A binder for this site had to solve two chemical problems at once: covering a patch of aromatic and aliphatic side chains, and accommodating the lysines, arginine and glutamate scattered around it. Greasy surfaces gain from being buried, whereas charged groups resist losing their water unless a partner replaces it.

The target was a GIY-YIG domain-containing protein from the Patescibacteria group, possibly a single domain of it, and the binder was a helical minibinder of 66 residues. All structures and binding effects here were computed, not measured.

Target sequence: MTFVYIIKCRNGVYYTGITWNLEKRIKEHNLGIKTPIQKSRRPVRLVYWEKFENRKEAAKREREIKGWRREKKEKLIKSKKFIPRYLG

Starting binder: SFLEEFLEFLEYLKESAKSLREAREDVRSAVKDAIEILKEEGREELIPEVRALARRIIEEFKAENQ

In the starting model, the binder's first helix laid Phe2, Phe6, Phe9 and Tyr12 across a surface that included target Phe3, Trp49 and Phe82. Its second helix also touched Phe82 and offered polar groups to target Lys81 and Arg85. Each step altered the best design so far, called the template, and all changes were to binder residues.

The first step combined Phe6→Leu with Asp33→Gln. Phe6 had rested on target Phe82, and Asp33 had formed a salt bridge with target Arg85. The prediction was that these changes would compromise binding. Leu6 still met Phe82, but Gln33 only grazed Arg85 and its neighbours. Losing the charge pair was a plausible cause, though the smaller leucine could have contributed.

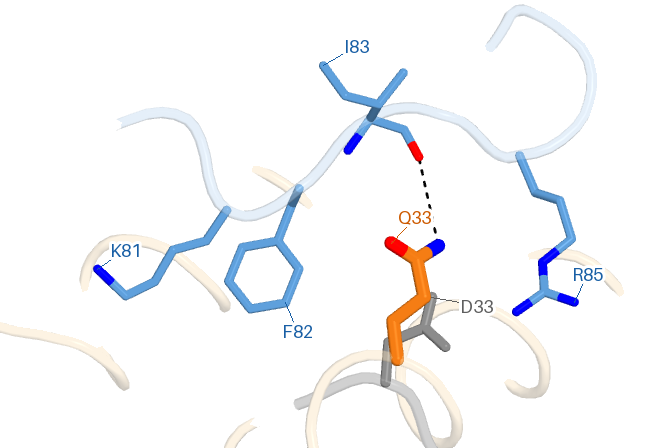
Asp33→Gln near target Phe82 and Arg85, with the old side chain gray, the new one orange and target residues blue. These views use one predicted model apiece and draw its polar contacts as dashes; the text goes by what most predictions agree on, which may be fewer bonds.

Next came Phe6→Arg and Ser29→Asp, replacing the ring against target Phe82 and a second-helix hydrogen bond to target Arg85. Taken together, they were predicted to make binding far less tight. The variant could not be placed reliably, so there were no new contacts to read. A charged arginine may have been poorly suited to covering Phe82.

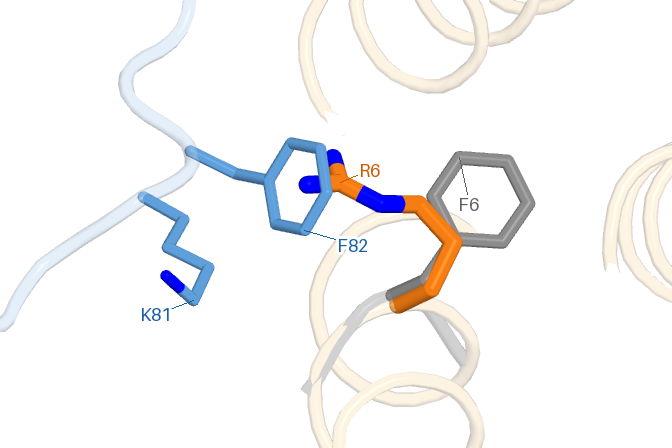
Phe6→Arg, overlaid on the template's pose, beside target Lys81 and Phe82.

Lys18→Phe changed a loop residue that had made a salt bridge with target Glu23. In this variant, the modelled association was far weaker than in the template. No dependable pose emerged. Phenylalanine cannot pair with a carboxylate, so the change probably traded a useful charge for an unhelpful greasy group.

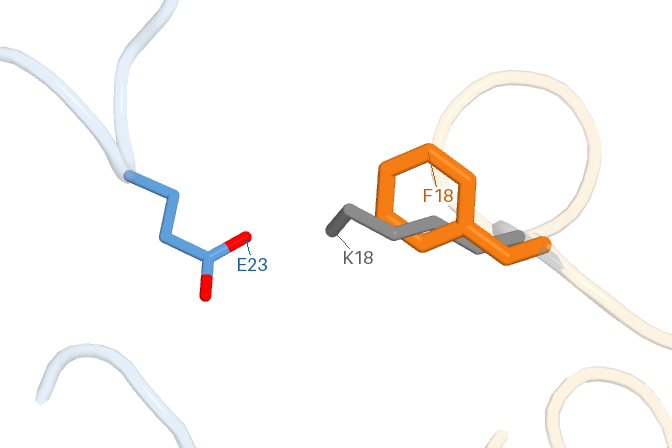
Lys18→Phe beside target Glu23.

Ser29→Asn lengthened the polar side chain that had hydrogen-bonded to target Arg85. The computed verdict was improved binding, and this became the template. Asn29 kept the hydrogen bond and also lay against the arginine, while binder Glu15 lost touch with target Met1. The amide's extra reach seemed to add contact without sacrificing polarity.

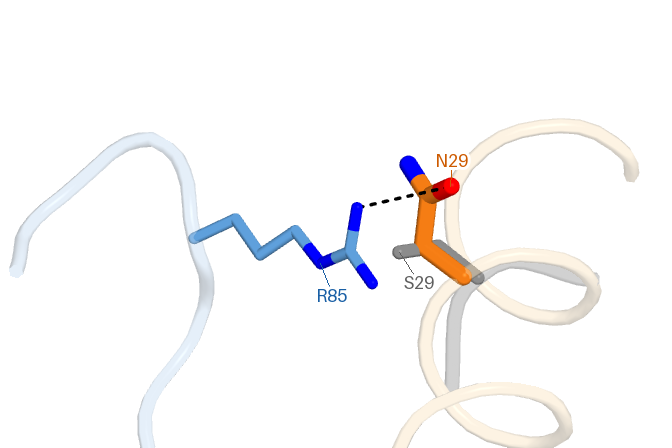
Ser29→Asn beside target Arg85.

Glu5→Tyr and Phe6→Met altered neighbours on the first helix. Both had touched target Phe82, and Glu5 had also met target Lys81. With these changes, binding was expected to be badly compromised. The model offered no trustworthy arrangement, leaving it unclear whether the added bulk, the lost charge or the missing ring at position 6 mattered most.

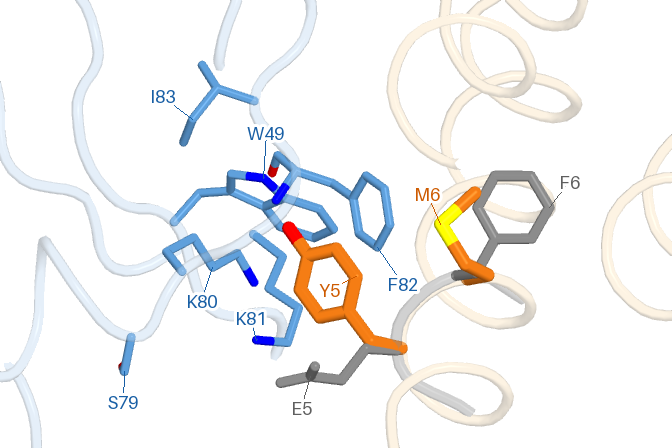
Glu5→Tyr and Phe6→Met, overlaid on the template's pose, near target Trp49, Lys81 and Phe82.

Phe2→Tyr came with Asp26→Tyr. Phe2 had leaned on target Lys81 and Phe82, while Asp26, on the second helix, had only brushed target Tyr86. The variant was predicted to bind much less tightly. Tyr2 kept the same partners, and Tyr26 skimmed target Glu23 and Tyr86. The binder shifted, gaining contacts with target Lys51 and Lys80 but losing some at Ile83 and Pro84. Neither tyrosine could be blamed separately.

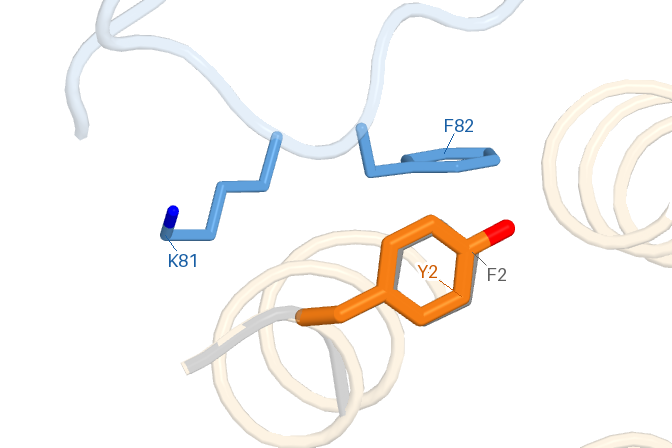
Phe2→Tyr near target Lys81 and Phe82, with the earlier binder overlaid on the new pose.

Phe2→Ile and Phe6→Ile replaced both rings that met target Phe82 from the start of the first helix. Here the computed association was far stronger, and the pair was carried forward. Ile6 still touched Phe82, while Ile2 retained only target Lys81. Binder Glu5 gained target Lys80 and a hydrogen bond to the Phe82 backbone, and binder Glu8 reached target Lys51. Those same gains had appeared in the previous step, so contacts alone did not explain the improvement.

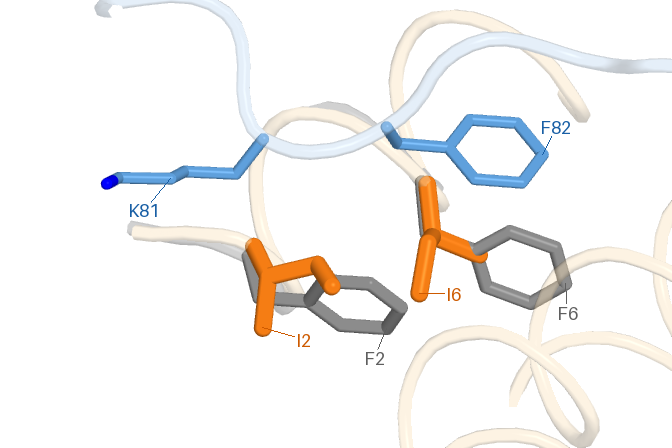
Phe2→Ile and Phe6→Ile near target Lys81 and Phe82, with the earlier binder overlaid on the new pose.

Glu5→His changed a residue that now lay along target Lys80 and Lys81 and hydrogen-bonded to the backbone of Lys81 and Phe82. The prediction came back as greatly weakened binding, without a reliable pose. A flexible carboxylate can accept hydrogen bonds from backbone amides while complementing nearby lysines, and a mostly neutral histidine probably could not do both jobs.

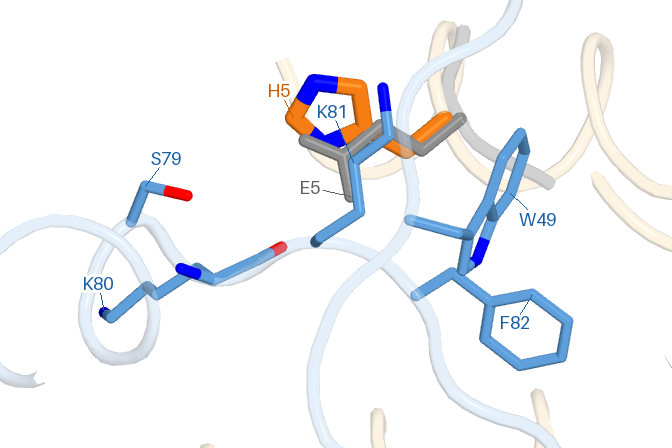
Glu5→His near target Lys80, Lys81 and Phe82.

The following step combined Ile2→Phe, Ile6→Phe, Glu25→Arg and Phe61→Tyr. The isoleucines had touched target Lys81 and Phe82 respectively; Glu25 on the second helix and Phe61 on the third had no lasting target contact. With all four changes, binding was expected to improve, and the variant became the template. The restored rings both met Phe82, while Arg25 and Tyr61 found no steady partner. Only that distant pair distinguished this design from the earlier Asn29 template, so it apparently helped indirectly, perhaps through overall charge or helix packing.

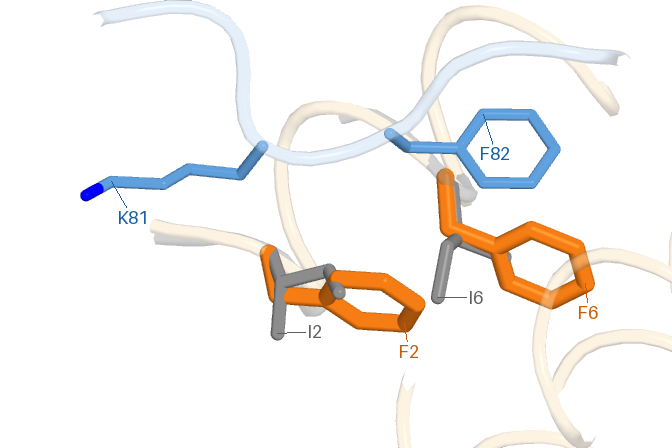
Ile2→Phe and Ile6→Phe beside target Lys81 and Phe82.

Phe9→Leu shrank a first-helix side chain nestled among target Trp49, Phe82, Pro84, Tyr86 and Leu87. Taken alone, it was predicted to loosen binding greatly. Leu9 reached only Phe82 and Pro84, the binder moved, and its Glu5 lost hold of target Lys80 and Lys81. Leucine was apparently too small to span this hydrophobic hollow.

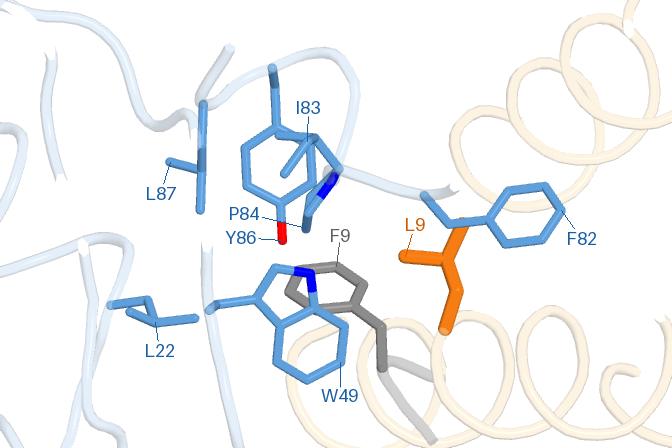
Phe9→Leu among target Trp49, Phe82, Pro84, Tyr86 and Leu87.

Tyr12→Phe was paired with Glu36→Asp. Tyr12 had contacted target Met1, Phe3, Asn21 and Leu22, hydrogen-bonding to Asn21 and the Leu22 backbone. Glu36, on the second helix, had made a salt bridge with target Arg85. The modelled association was far weaker. In a shifted pose, Phe12 lay against target Phe3, Leu22, Trp49 and Pro84 without those hydrogen bonds, and Asp36 had no steady partner. This step alone could not separate the two losses.

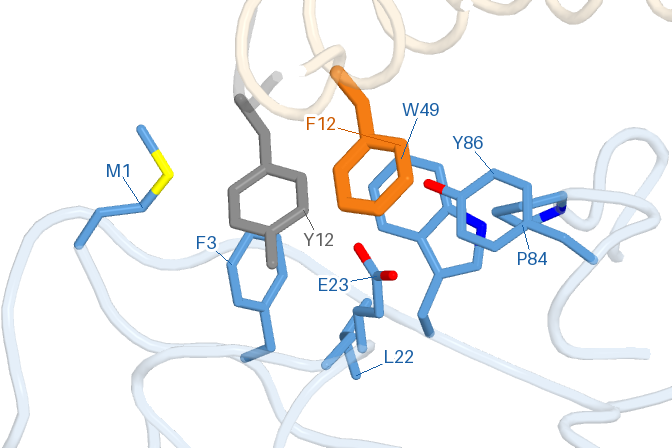
Tyr12→Phe near target Phe3, Leu22, Trp49 and Pro84.

Phe9→Tyr added a hydroxyl to the ring seated among target Trp49, Phe82, Pro84, Tyr86 and Leu87. The computed verdict was much weaker binding. Tyr9 made a hydrogen bond to the backbone of target Ile83 but lost Tyr86 and Leu87, and the binder slid away from target Lys51 and Lys80. Satisfying the hydroxyl seemed to cost more in packing than the new bond returned.

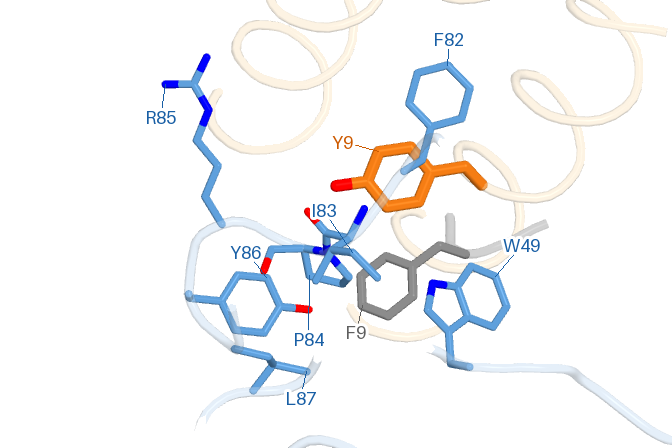
Phe9→Tyr among target Trp49, Phe82, Ile83 and Pro84.

Asp33→Phe replaced a residue that, in this template, sat against target Arg85 and Tyr86 and hydrogen-bonded to their backbone. The change was expected to compromise binding severely. No convincing pose was found. A bulky ring cannot stand in for a carboxylate as a hydrogen-bond acceptor, and it may also have crowded the target's main chain.

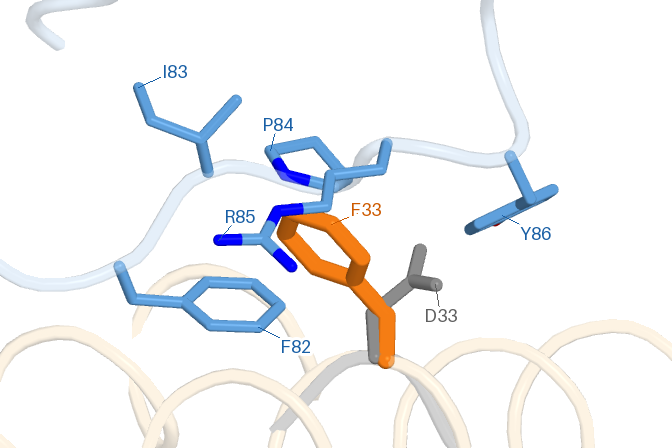
Asp33→Phe, overlaid on the template's pose, near target Pro84, Arg85 and Tyr86.

Glu36→Asp shortened one of the acids paired with target Arg85. On its own, this variant was predicted to bind about as tightly as the template, which was retained. Asp36 scarcely reached the arginine, suggesting that this salt bridge was dispensable, perhaps because binder Glu40 also paired with Arg85 in the template.

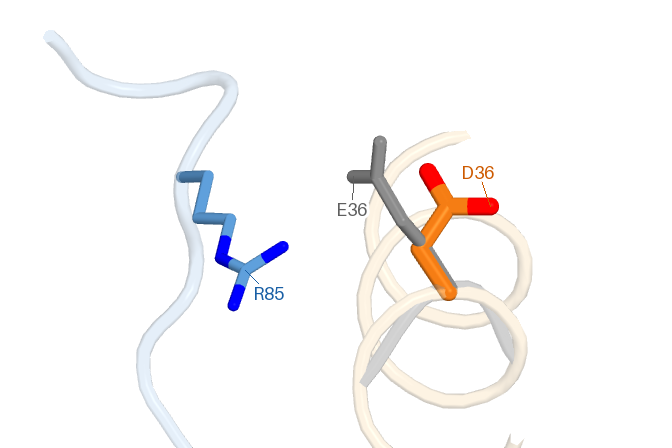
Glu36→Asp beside target Arg85.

Tyr12→Trp enlarged the ring that touched target Met1 and Phe3 and hydrogen-bonded to Asn21 and Leu22. In this variant, the computed association was far weaker, and the binder's position was uncertain. The broader indole carries its hydrogen-bond donor in a different place and probably could not reproduce tyrosine's fit.

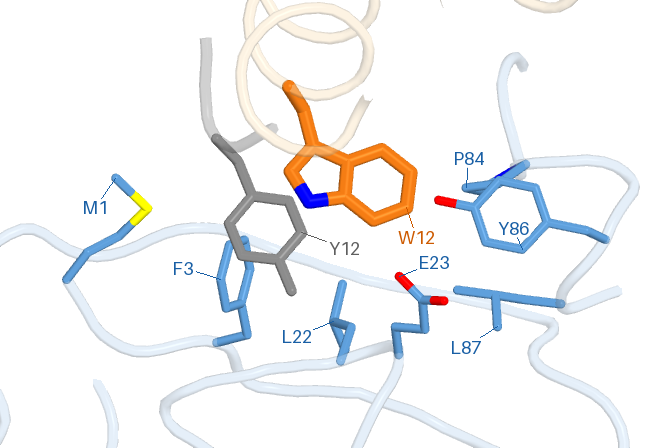
Tyr12→Trp near target Met1, Phe3 and Leu22.

Another step brought together Glu8→Leu, Glu11→Thr, Glu36→Tyr and Glu40→Gln. Glu8 had rested on target Trp49 and Lys51, Glu11 had no regular partner, and Glu36 and Glu40 had both paired with target Arg85. The prediction was for greatly weakened binding. Leu8 kept its neighbours, but Tyr36 only brushed Arg85 and Gln40 lost contact. Removing four acids, including both salt-bridge partners, plausibly reduced attraction to this basic surface, though no single change was isolated.

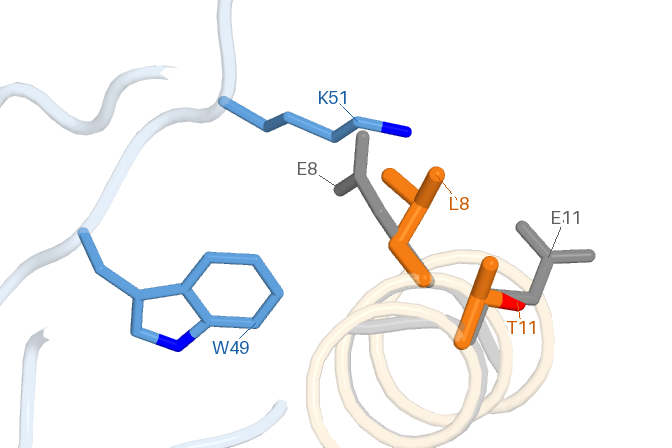
Glu8→Leu and Glu11→Thr with target Trp49 and Lys51.

Tyr12→Asn put a small amide in place of the ring that reached target Met1, Phe3, Asn21 and Leu22. With this change, binding was expected to suffer badly. Asn12 touched only Phe3 and made neither of tyrosine's hydrogen bonds. Polarity was apparently of little use without the ring's length and surface.

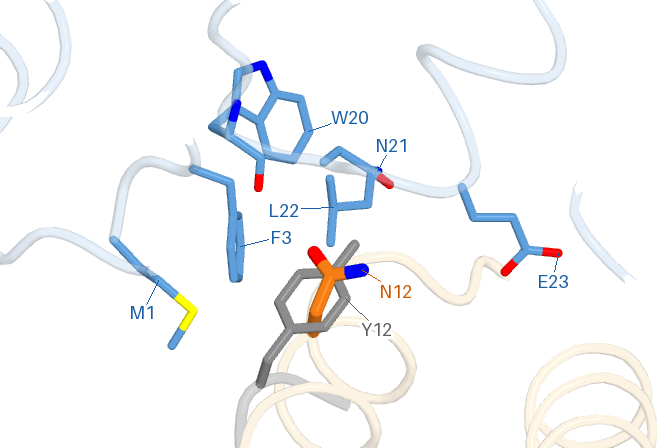
Tyr12→Asn near target Met1, Phe3, Asn21 and Leu22.

Phe9→Leu, Tyr12→Lys, Ala30→Glu and Glu40→Ile were tried together. The two rings had covered the target from Phe3 and Leu22 to Trp49 and Leu87, Ala30 had lightly touched target Phe82 and Tyr86, and Glu40 had paired with target Arg85. The variant was predicted to bind far less tightly, with no credible pose. Leu9 had already been damaging alone, so the others' contributions remained unclear.

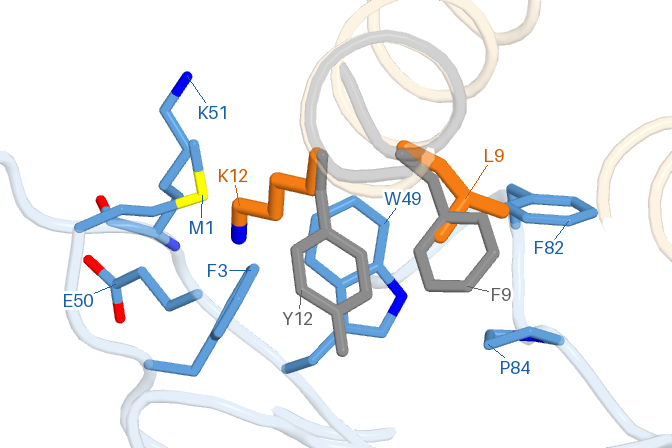
Phe9→Leu and Tyr12→Lys, overlaid on the template's pose, near target Phe3, Trp49, Phe82 and Pro84.

Tyr12→Phe, now by itself, removed just the hydroxyl from the residue bonded to target Asn21 and the Leu22 backbone. The modelled association was far weaker than the template's. Phe12 touched target Phe3, Leu22, Trp49 and Pro84 but made neither hydrogen bond, and binder Asn29 and Asp33 lost target Tyr86. The hydroxyl likely helped seat the whole binder, and its loss was enough to account for the earlier result with Glu36→Asp alongside.

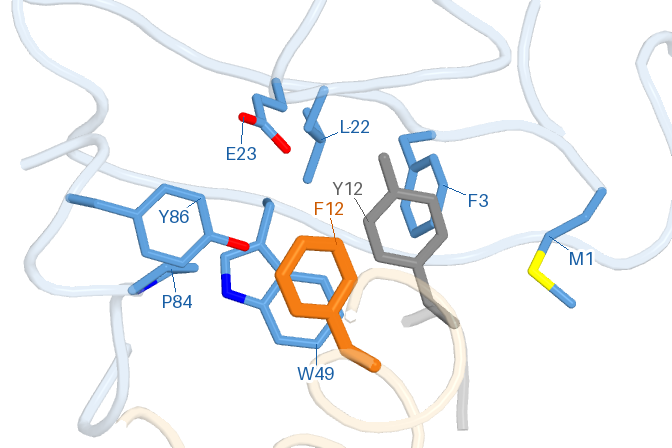
Tyr12→Phe with target Phe3, Leu22, Trp49, Pro84 and Tyr86.

The best design overall came from the ninth step and differed from the start by Glu25→Arg, Ser29→Asn and Phe61→Tyr. It was predicted to bind far better than the starting binder, with a confidently modelled interface.

Final binder: SFLEEFLEFLEYLKESAKSLREARRDVRNAVKDAIEILKEEGREELIPEVRALARRIIEEYKAENQ

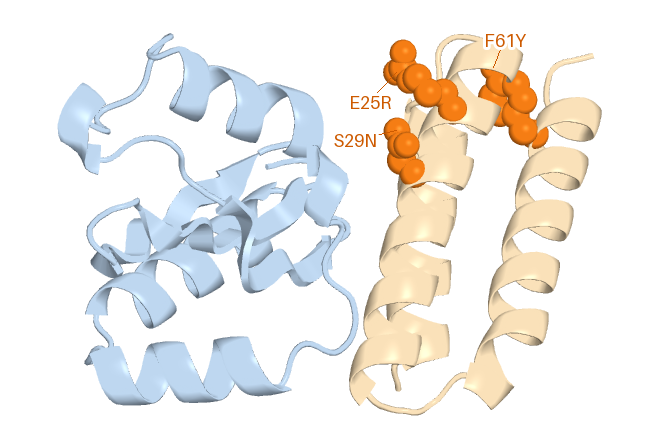
The final complex, with the target pale blue, the binder pale orange and side chains that differ from the start as orange spheres.

The predictions favored two specific aromatics on the binder's first helix. Position 9 called for phenylalanine, filling the hollow around target Trp49, Pro84 and Tyr86, where leucine and tyrosine both fared poorly. Position 12 called for tyrosine, with its ring against target Phe3 and hydrogen bonds to Asn21 and the Leu22 backbone. Positions 2 and 6, near target Lys81 and Phe82, accepted paired phenylalanines or paired isoleucines.

Around that core, the models preferred acids able to engage the target's backbone, Glu5 and Asp33, along with asparagine at 29 and acidic partners for target Arg85, although shortening Glu36 was tolerated. Arg25 and Tyr61 appeared useful as a pair despite lying outside the interface. The predictions argued against putting rings in place of Glu5, Lys18 or Asp33, stripping several acids at once, and treating one aromatic as interchangeable with another at positions 9 and 12.